A surface made largely of charged side chains and loops is a difficult one to bind, because every group that a partner buries must give up favorable interactions with water. The site considered here, on the protein required for attachment to host cells from Alphaproteobacteria, mixes aspartates and glutamates with arginines and histidines and offers little purely hydrophobic area.

The target sequence, which may represent one domain of the protein, is: MITDGRTLVLAADGARARLFEEPRRGGSLIEHPDWLADLAPKVFPSPGPGAVHDRMGHANHGLATVTAADKSARDFLTRLGARLAHLVDEHDFDHLIVFAPPRALGMLREALPKALHQRLALDQPHDRVDEDAETLREAVRALRQSAP

The starting design is a helical minibinder of 69 residues: SAREILLLRIEDMAKIVARKARNLGALLEAIAKMKPGGPEYERSKEKAEMGVVYLKDAIEMLQEALAQL

In silico complex, binder last:
């Protein structure tokens, strides 16, 4: 895969994101925490305790909790996608590489403006949010080597 | 072959250089329509100055790749 130039490298999940600049192919990554300031997930209310068990054993349960968590992740990744579009334009990045778990990656792809789809050079369905910059640099190198 | 890959990277770097030049030109056109001295104008000037830096860097990378051809 041809990904020379300035690359924006994202590691995200449904609740957190870290963003790095690769100034040139293969170079050291520079983390930019300030670029993601004020981008925290919103906590959405679960259905309230007024949902009670009936005598047949129904529980107000994990479906409502999954929906609230899913809404929180979708909102966060939508706002992240808009932020990425702004950053690519503001700082004139040439490429975008994304590491995220499969569901978060799917949500992010849906949230990215079409103009960015041509710059989404590579992605990997892998949560790397807790990895340091050098480990991420190696992950980028490996991803490029495995791409046709 | 390694030579074929190098030629593809040179072509893509040339496209990057061209895009950066077009983006800078569009930004300068936008700046020309702004009222001087406001915060938007000053931020746009700074963005244009960085655009020149990024264009120079892309040209240097293209030159380095051409030197390997």
């Amino acid at each position: 895969m041809i990904t020379d130039g300035r690359t924006l490298v994202l590691a995200a999940d449904g609740a957190r994101a870290r963003l790095f600049e690769e100034p040139r192919r293969g170079g050291s990554l520079i983390e930019h925490p300030d670029w993601l300031a004020d981008l925290a997930p919103k906590v959405f209310p679960s259905p309230g305790p007024g949902a009670v068990h009936d005598r047949m054993g129904h529980a107000n349960h994990g479906l409502a909790t999954v929906t609230a968590a899913d809404k929180s992740a979708r909102d966060f990744l939508t706002r992240l996608g808009a932020r990425l579009a702004h950053l690519v334009d503001e700082h004139d990045f040439d490429h975008l590489i994304v590491f995220a778990p499969p569901r978060a990656l799917g949500m992010l792809r849906e949230a990215l403006p079409k103009a960015l789809h041509q710059r989404l050079a590579l992605d990997q369905p892998h949560d790397r949010v807790d990895e340091d910059a050098e480990t991420l640099r190696e992950a980028v190198r490996a991803l490029r080597q495995s791409a046709p | 072959s390694a030579r074929e890959i190098l030629l593809l990277r040179i072509e893509d770097m040339a496209k990057i250089v061209a895009r950066k030049a077009r983006n800078l030109g569009a930004l300068l056109e936008a700046i020309a329509k702004m009222k001087p001295g406001g915060p938007e104008y000053e931020r746009s000037k700074e963005k244009a100055e960085m655009g020149v830096v990024y264009l120079k860097d892309a040209i240097e990378m293209l030159q380095e790749a051409l030197a390997q051809l």

All structures are computed, and each effect on binding comes from a calculated assessment of the interface rather than from an experiment. Each design makes one substitution in the binder and is compared with the parent, meaning the best design up to that point.

The substitution M50R, in helix 2, strengthens predicted binding. The methionine has no lasting contact with the target, whereas the arginine forms a salt bridge with target E90 and a hydrogen bond to its backbone. Binder K20 and Y54 also settle against target D92, although binder N23 loses its hydrogen bond to that residue. The gain probably reflects the ability of a guanidinium group to engage both a carboxylate and a backbone carbonyl. M50R is carried forward.

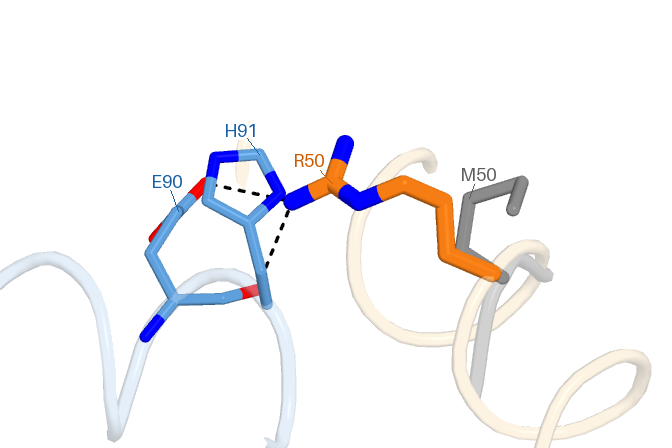
M50R is shown with target E90 and H91, with the old side chain in gray, the new one in orange and target residues in blue. Each close-up shows one of several predicted models, with close polar atoms joined by dashes; some don't hold up in repeat predictions, and the text doesn't count them.

With R43H, also in helix 2, predicted binding is stronger. The arginine only grazes target E90, while the histidine makes a hydrogen bond to it. A shorter, less flexible side chain that meets the carboxylate appears to be worth more than a complementary charge that remains loosely placed. The M50R/R43H design becomes the parent.

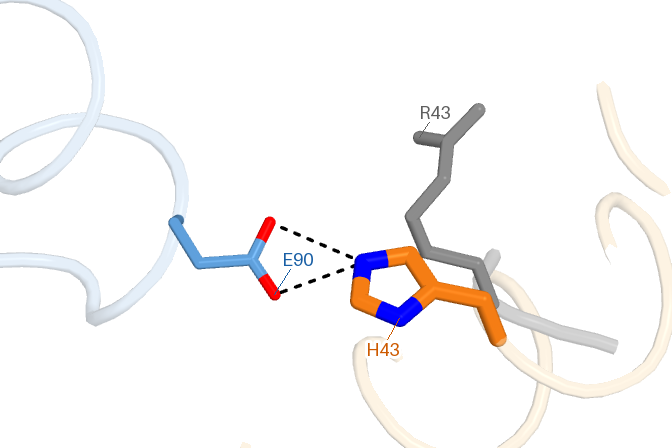
R43H is shown beside target E90.

K20R, in helix 1, leaves predicted binding about the same. The lysine forms salt bridges with target D92 and D94, rests against D92 and hydrogen-bonds to its backbone, all close to the like charge of target R6. Arginine gives up the D92 salt bridge but keeps the rest and adds packing against R6, while binder R50 comes to rest on target H91. These changes seem to cancel, and the parent keeps K20.

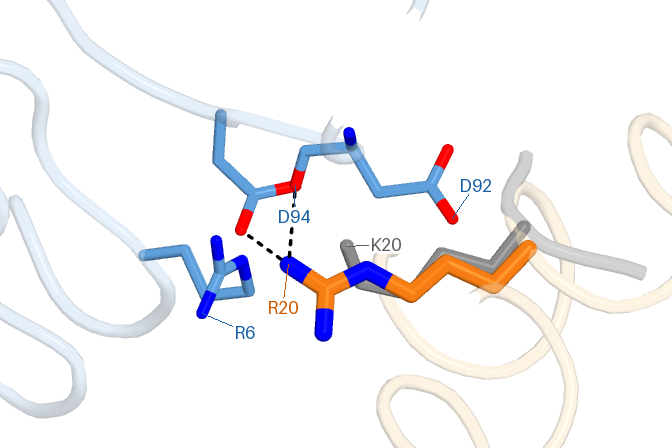
K20R is shown with target R6, D92 and D94.

Predicted binding is much weaker for K20F. The variant cannot be placed on the target with confidence, so its contacts are unknown. A phenyl ring can supply neither the charge that lysine presents to target D92 and D94 nor its hydrogen bond to the D92 backbone. Since arginine is tolerated, the likely requirement is a cationic hydrogen-bond donor.

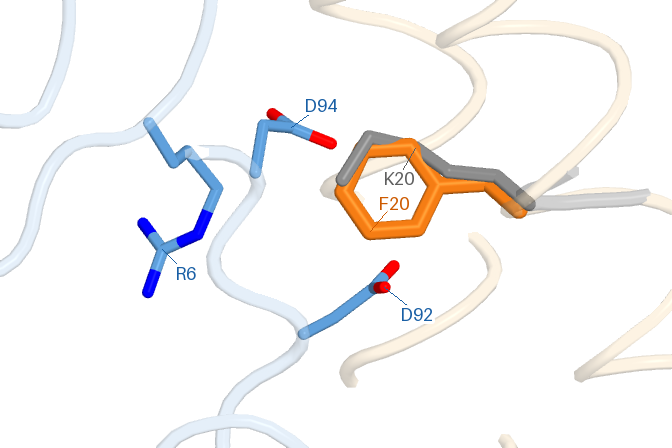
K20F is laid onto the parent's pose, with target R6, D92 and D94.

R19D, a charge reversal in helix 1, greatly weakens predicted binding. In the parent, the arginine pairs with target D94 and lies against target R119 despite their shared charge. No reliable binding mode emerges for the variant. Aspartate might in principle suit R119, but losing the salt bridge and placing an acid near D94 plausibly cost far more.

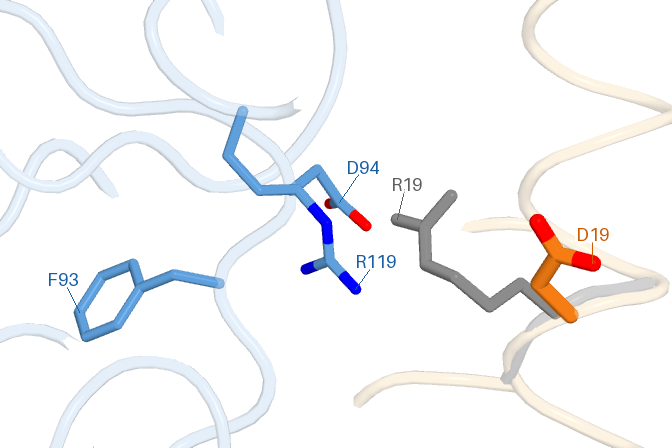
R19D is superimposed on the parent's pose, with target F93, D94 and R119.

The H43E design has weaker predicted binding than the parent. The histidine's hydrogen bond to target E90 disappears, and the glutamate finds no stable partner. An ionized carboxylate cannot donate a hydrogen bond and would be expected to avoid another acid, which may explain why this part of helix 2 loses its contact.

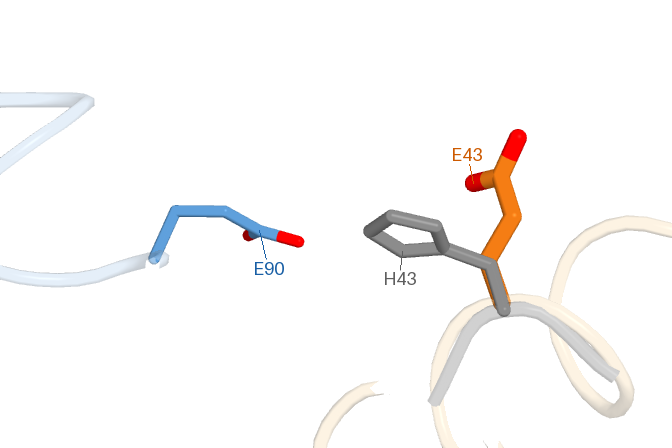
H43E is shown next to target E90.

H43Y also weakens predicted binding. Like histidine, the tyrosine hydrogen-bonds to target E90, and it adds packing against that residue, while binder K47 shifts its packing from target E90 to D89. These contacts do not clearly explain the loss. The larger ring may fit less comfortably beside K47, and a hydrogen bond to E90 is evidently not the whole requirement. H43 is retained.

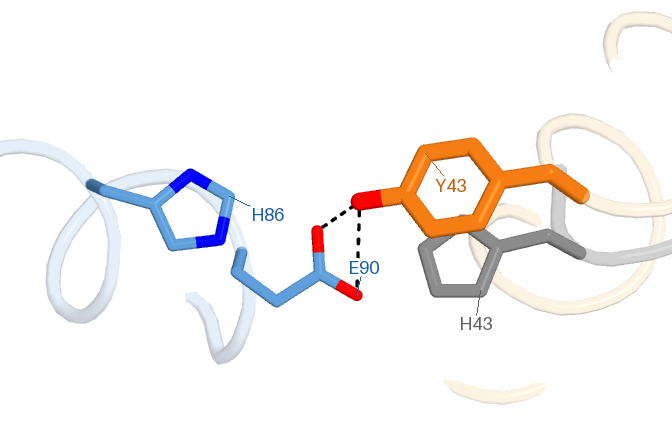
H43Y is shown with target H86 and E90.

Truncating a helix 2 side chain with Y54A makes predicted binding much weaker. The parent's tyrosine lies across target R6, H91 and D92, linking two stretches of the target chain, whereas alanine holds no contact. Binder K20 also loses its packing on D92. That aspartate gains a salt bridge from binder R19 and a hydrogen bond from binder N23, but these apparently cannot replace the surface that the ring covers.

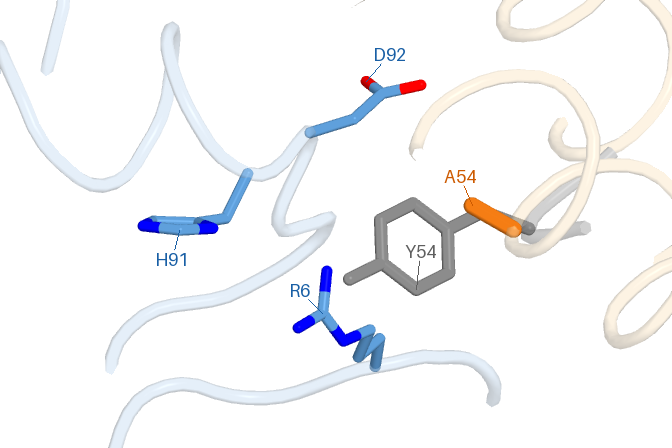
Y54A is shown with target R6, H91 and D92.

Predicted binding is essentially unchanged by K47R in helix 2. The lysine forms a salt bridge with target D89 and leans on E90. Arginine preserves both interactions and adds a salt bridge to E90 and a hydrogen bond to the D89 backbone, while binder N23 regains its hydrogen bond to target D92. The extra contacts bring no evident benefit, perhaps because binder H43 and R50 already engage E90. The parent keeps K47.

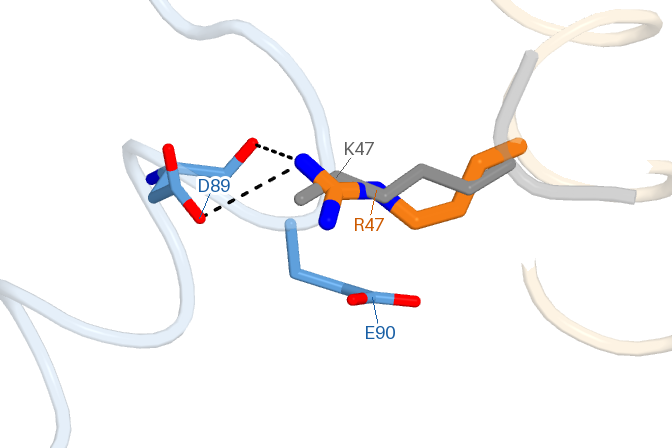
K47R is shown beside target D89 and E90.

I5E, near the start of helix 1, has no appreciable effect on predicted binding. The isoleucine makes no persistent contact with the target, and the glutamate only brushes target M1. Tolerance of so large a chemical change suggests that the position lies outside the working interface. The substitution is not adopted.

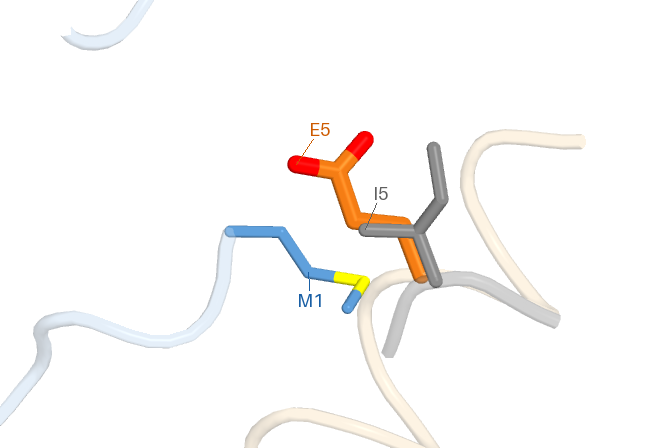
I5E is shown with target M1.

For Y54Q, predicted binding is far weaker. Glutamine still touches target R6 and makes a hydrogen bond to the backbone of H91, but it lacks the tyrosine's packing on H91 and D92. Binder K20 again loses its packing against D92. A flexible amide thus seems a poor replacement for a broad, rigid ring, even when it finds a polar partner.

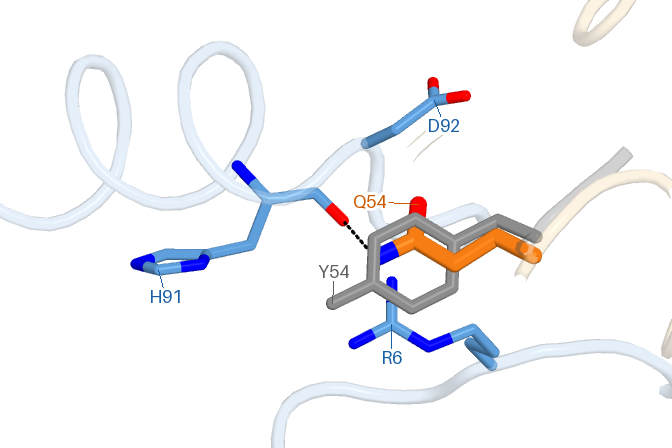
Y54Q is shown among target R6, H91 and D92.

A65L, near the end of helix 2, gives stronger predicted binding. The alanine has no sustained target contact, and the leucine itself only just reaches target D4. The clearer changes occur elsewhere: binder R9 now packs against target R25, and binder M13 and M61 both close onto target G5. The leucine may therefore act indirectly, helping other side chains settle against these loops. The M50R/R43H/A65L design becomes the parent.

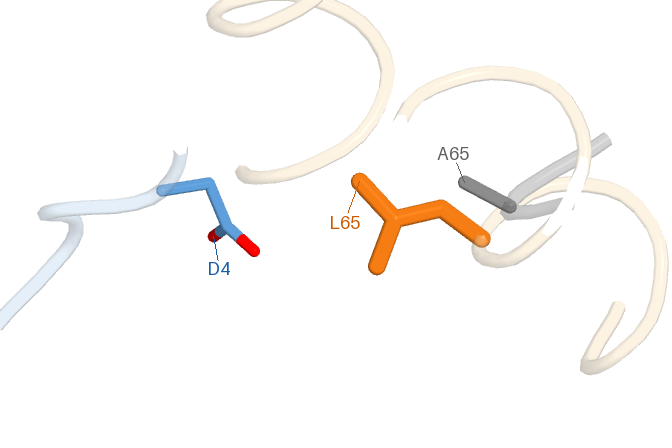
A65L is shown near target D4.

Against this parent, R19E makes predicted binding much weaker. The substitution removes the arginine that pairs with target D94, and the modelled complex is too uncertain for new contacts to be assigned. Glutamate reaches farther than aspartate yet also incurs a large loss, which points to the negative charge, more than side-chain length, as the likely problem.

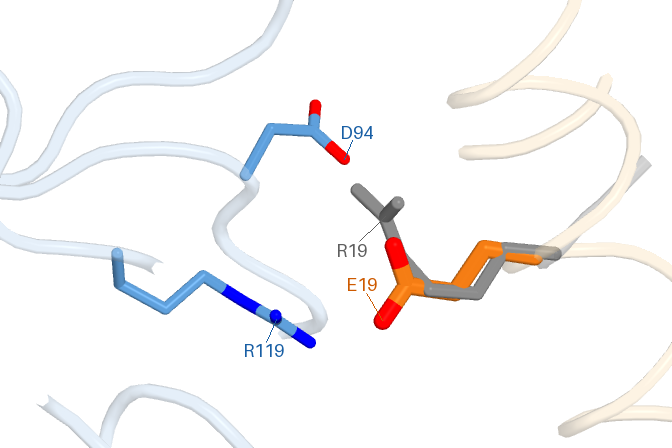
R19E is laid onto the parent's pose, with target D94 and R119.

The I16R design, altered in helix 1, is about level with the parent in predicted binding. The isoleucine rests against target D94, and arginine keeps this contact while adding a salt bridge. Target H91 gains packing from binder R50 and a hydrogen bond from binder Y54, but binder L8 and R9 lose their packing on target I2 and R25, respectively. Gains in one region may be offset by losses in the other, and I16 stays.

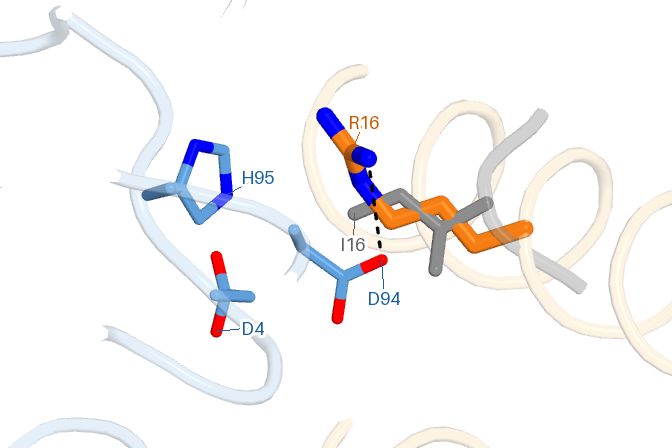
I16R is shown with target D4, D94 and H95.

Predicted binding likewise holds steady with D12Y in helix 1. Both side chains contact target I2, and the tyrosine also reaches target H95, packing against it and forming a hydrogen bond. Binder R9 gains packing on target D4, but binder L8 leaves I2, and binder R50 loses a hydrogen bond that it makes to target H91 in the parent. The ring appears to redistribute contacts without net benefit and is not carried forward.

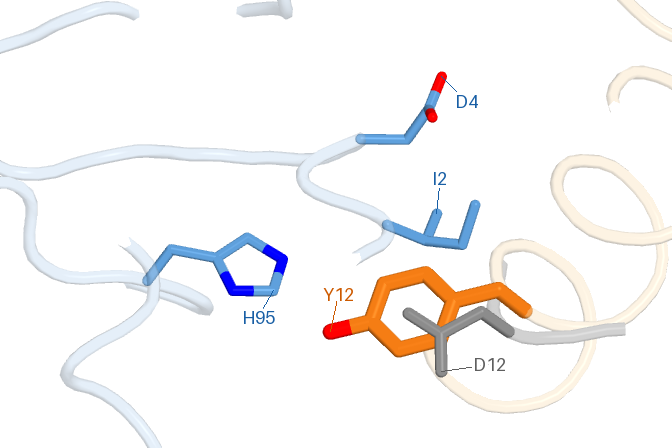
D12Y is shown with target I2, D4 and H95.

Y54K weakens predicted binding sharply. Of the tyrosine's contacts with target R6, H91 and D92, lysine keeps only that with R6, where it brings like charges together. Binder R9 also loses its packing on target I2 and R25, and binder R50 its hydrogen bond to H91. Repulsion may contribute, although the large losses with neutral replacements suggest that removing the tyrosine is damaging in itself.

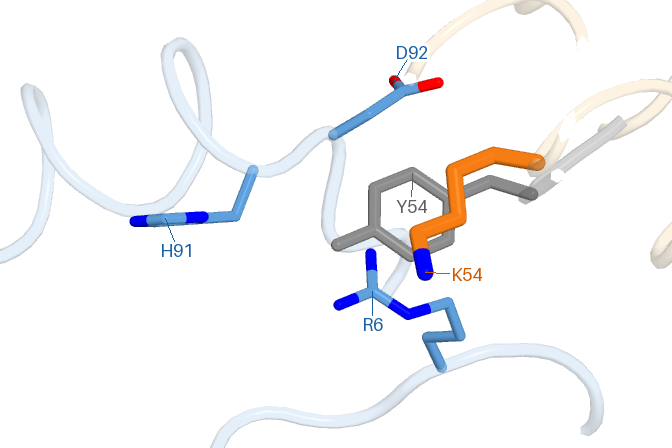
Y54K is shown beside target R6, H91 and D92.

With the opposite charge, in Y54D, predicted binding is again much weaker. The aspartate contacts target R6 and forms a salt bridge with it, but does not cover H91 or D92. Binder K20 loses its packing on D92 and binder R50 its hydrogen bond to H91, while binder N23 gains a hydrogen bond to D92. Matching the charge of R6 apparently cannot make up for the missing ring.

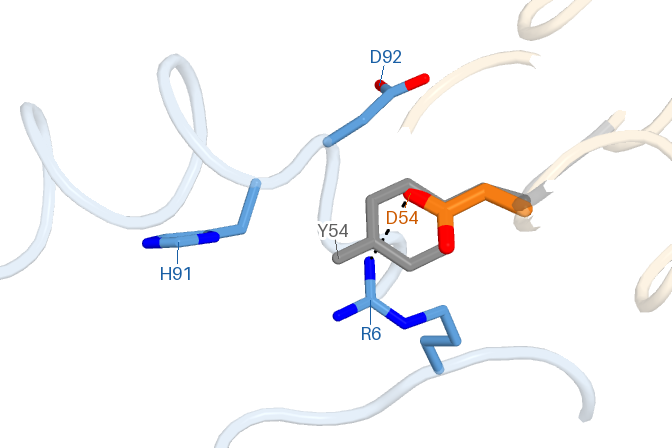
Y54D is shown with target R6, H91 and D92.

E64W, toward the end of helix 2, results in weaker predicted binding. The glutamate forms a salt bridge with target R24, whereas the tryptophan makes no consistent contact. Packing is also lost between binder R9 and target R25 and between binder M61 and target G5, although binder R19 regains it with target R119. An indole can stack on arginine in principle, but here R24 seems better served by a carboxylate.

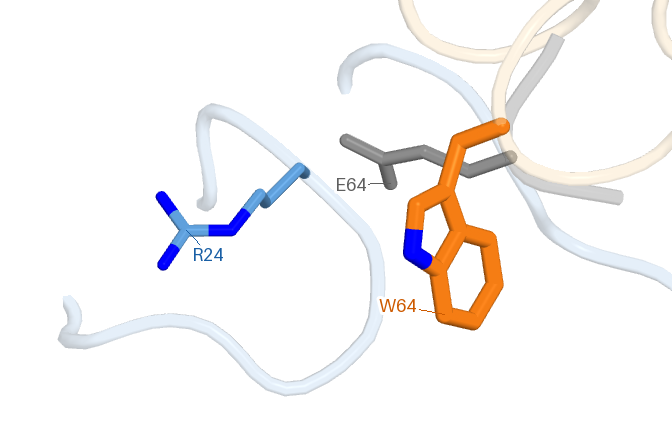
E64W is shown next to target R24.

Predicted binding is far weaker with Y54R. The arginine lies against target R6 and D92, as the tyrosine does, but misses H91 and places a positive charge beside R6. Binder R50 loses its hydrogen bond to H91, while binder R19 gains packing on target R119. Every replacement tested at position 54 lacks the packing on H91, consistent with a need to cover R6, H91 and D92 together.

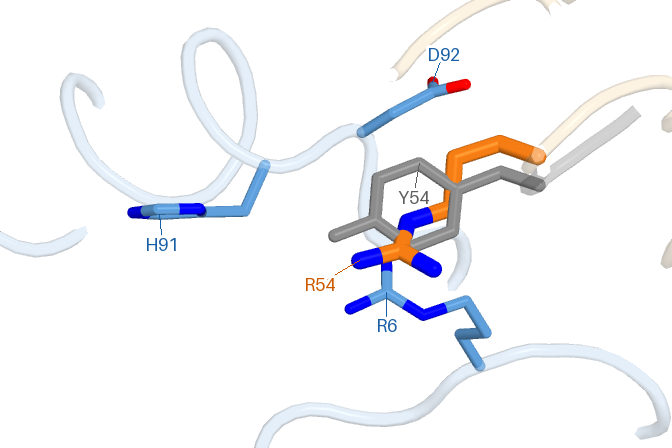
Y54R is shown among target R6, H91 and D92.

The best design overall is R43H/M50R/A65L, which has a confidently modelled interface and much stronger predicted binding than the starting design. Its sequence is: SAREILLLRIEDMAKIVARKARNLGALLEAIAKMKPGGPEYEHSKEKAERGVVYLKDAIEMLQELLAQL

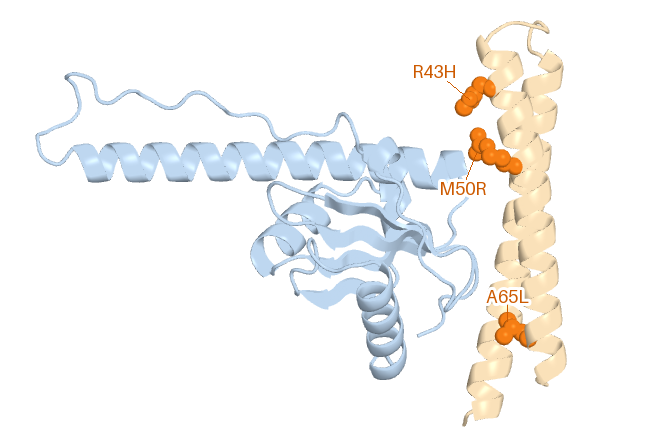
The whole final complex is shown with the target in pale blue, the binder in pale orange and the side chains introduced by R43H/M50R/A65L as orange spheres.

The predictions favor a binder that meets the target's acidic stretch with positive charges and hydrogen-bond donors, arranged around a well-packed aromatic ring. On helix 1, this means arginine at position 19 for target D94, and lysine or arginine at 20 for target D92 and D94. On helix 2, it means histidine at 43 and arginine at 50 for target E90, lysine or arginine at 47 for target D89, and tyrosine at 54 across target R6, H91 and D92. Other aromatic residues are untested at 54. Toward the end of that helix, the predictions favor glutamate at 64 opposite target R24, and leucine at 65, which accompanies closer packing of binder R9, M13 and M61 on the target's loops.

The changes to avoid are acids at binder positions 19 and 43, phenylalanine at 20, tyrosine at 43, tryptophan at 64, and small, flexible polar or charged replacements for Y54. Additional polar contacts from positions 12, 16 and 47 are tolerated but leave predicted binding about the same, so a new salt bridge or hydrogen bond is best judged together with its effects on the rest of the interface.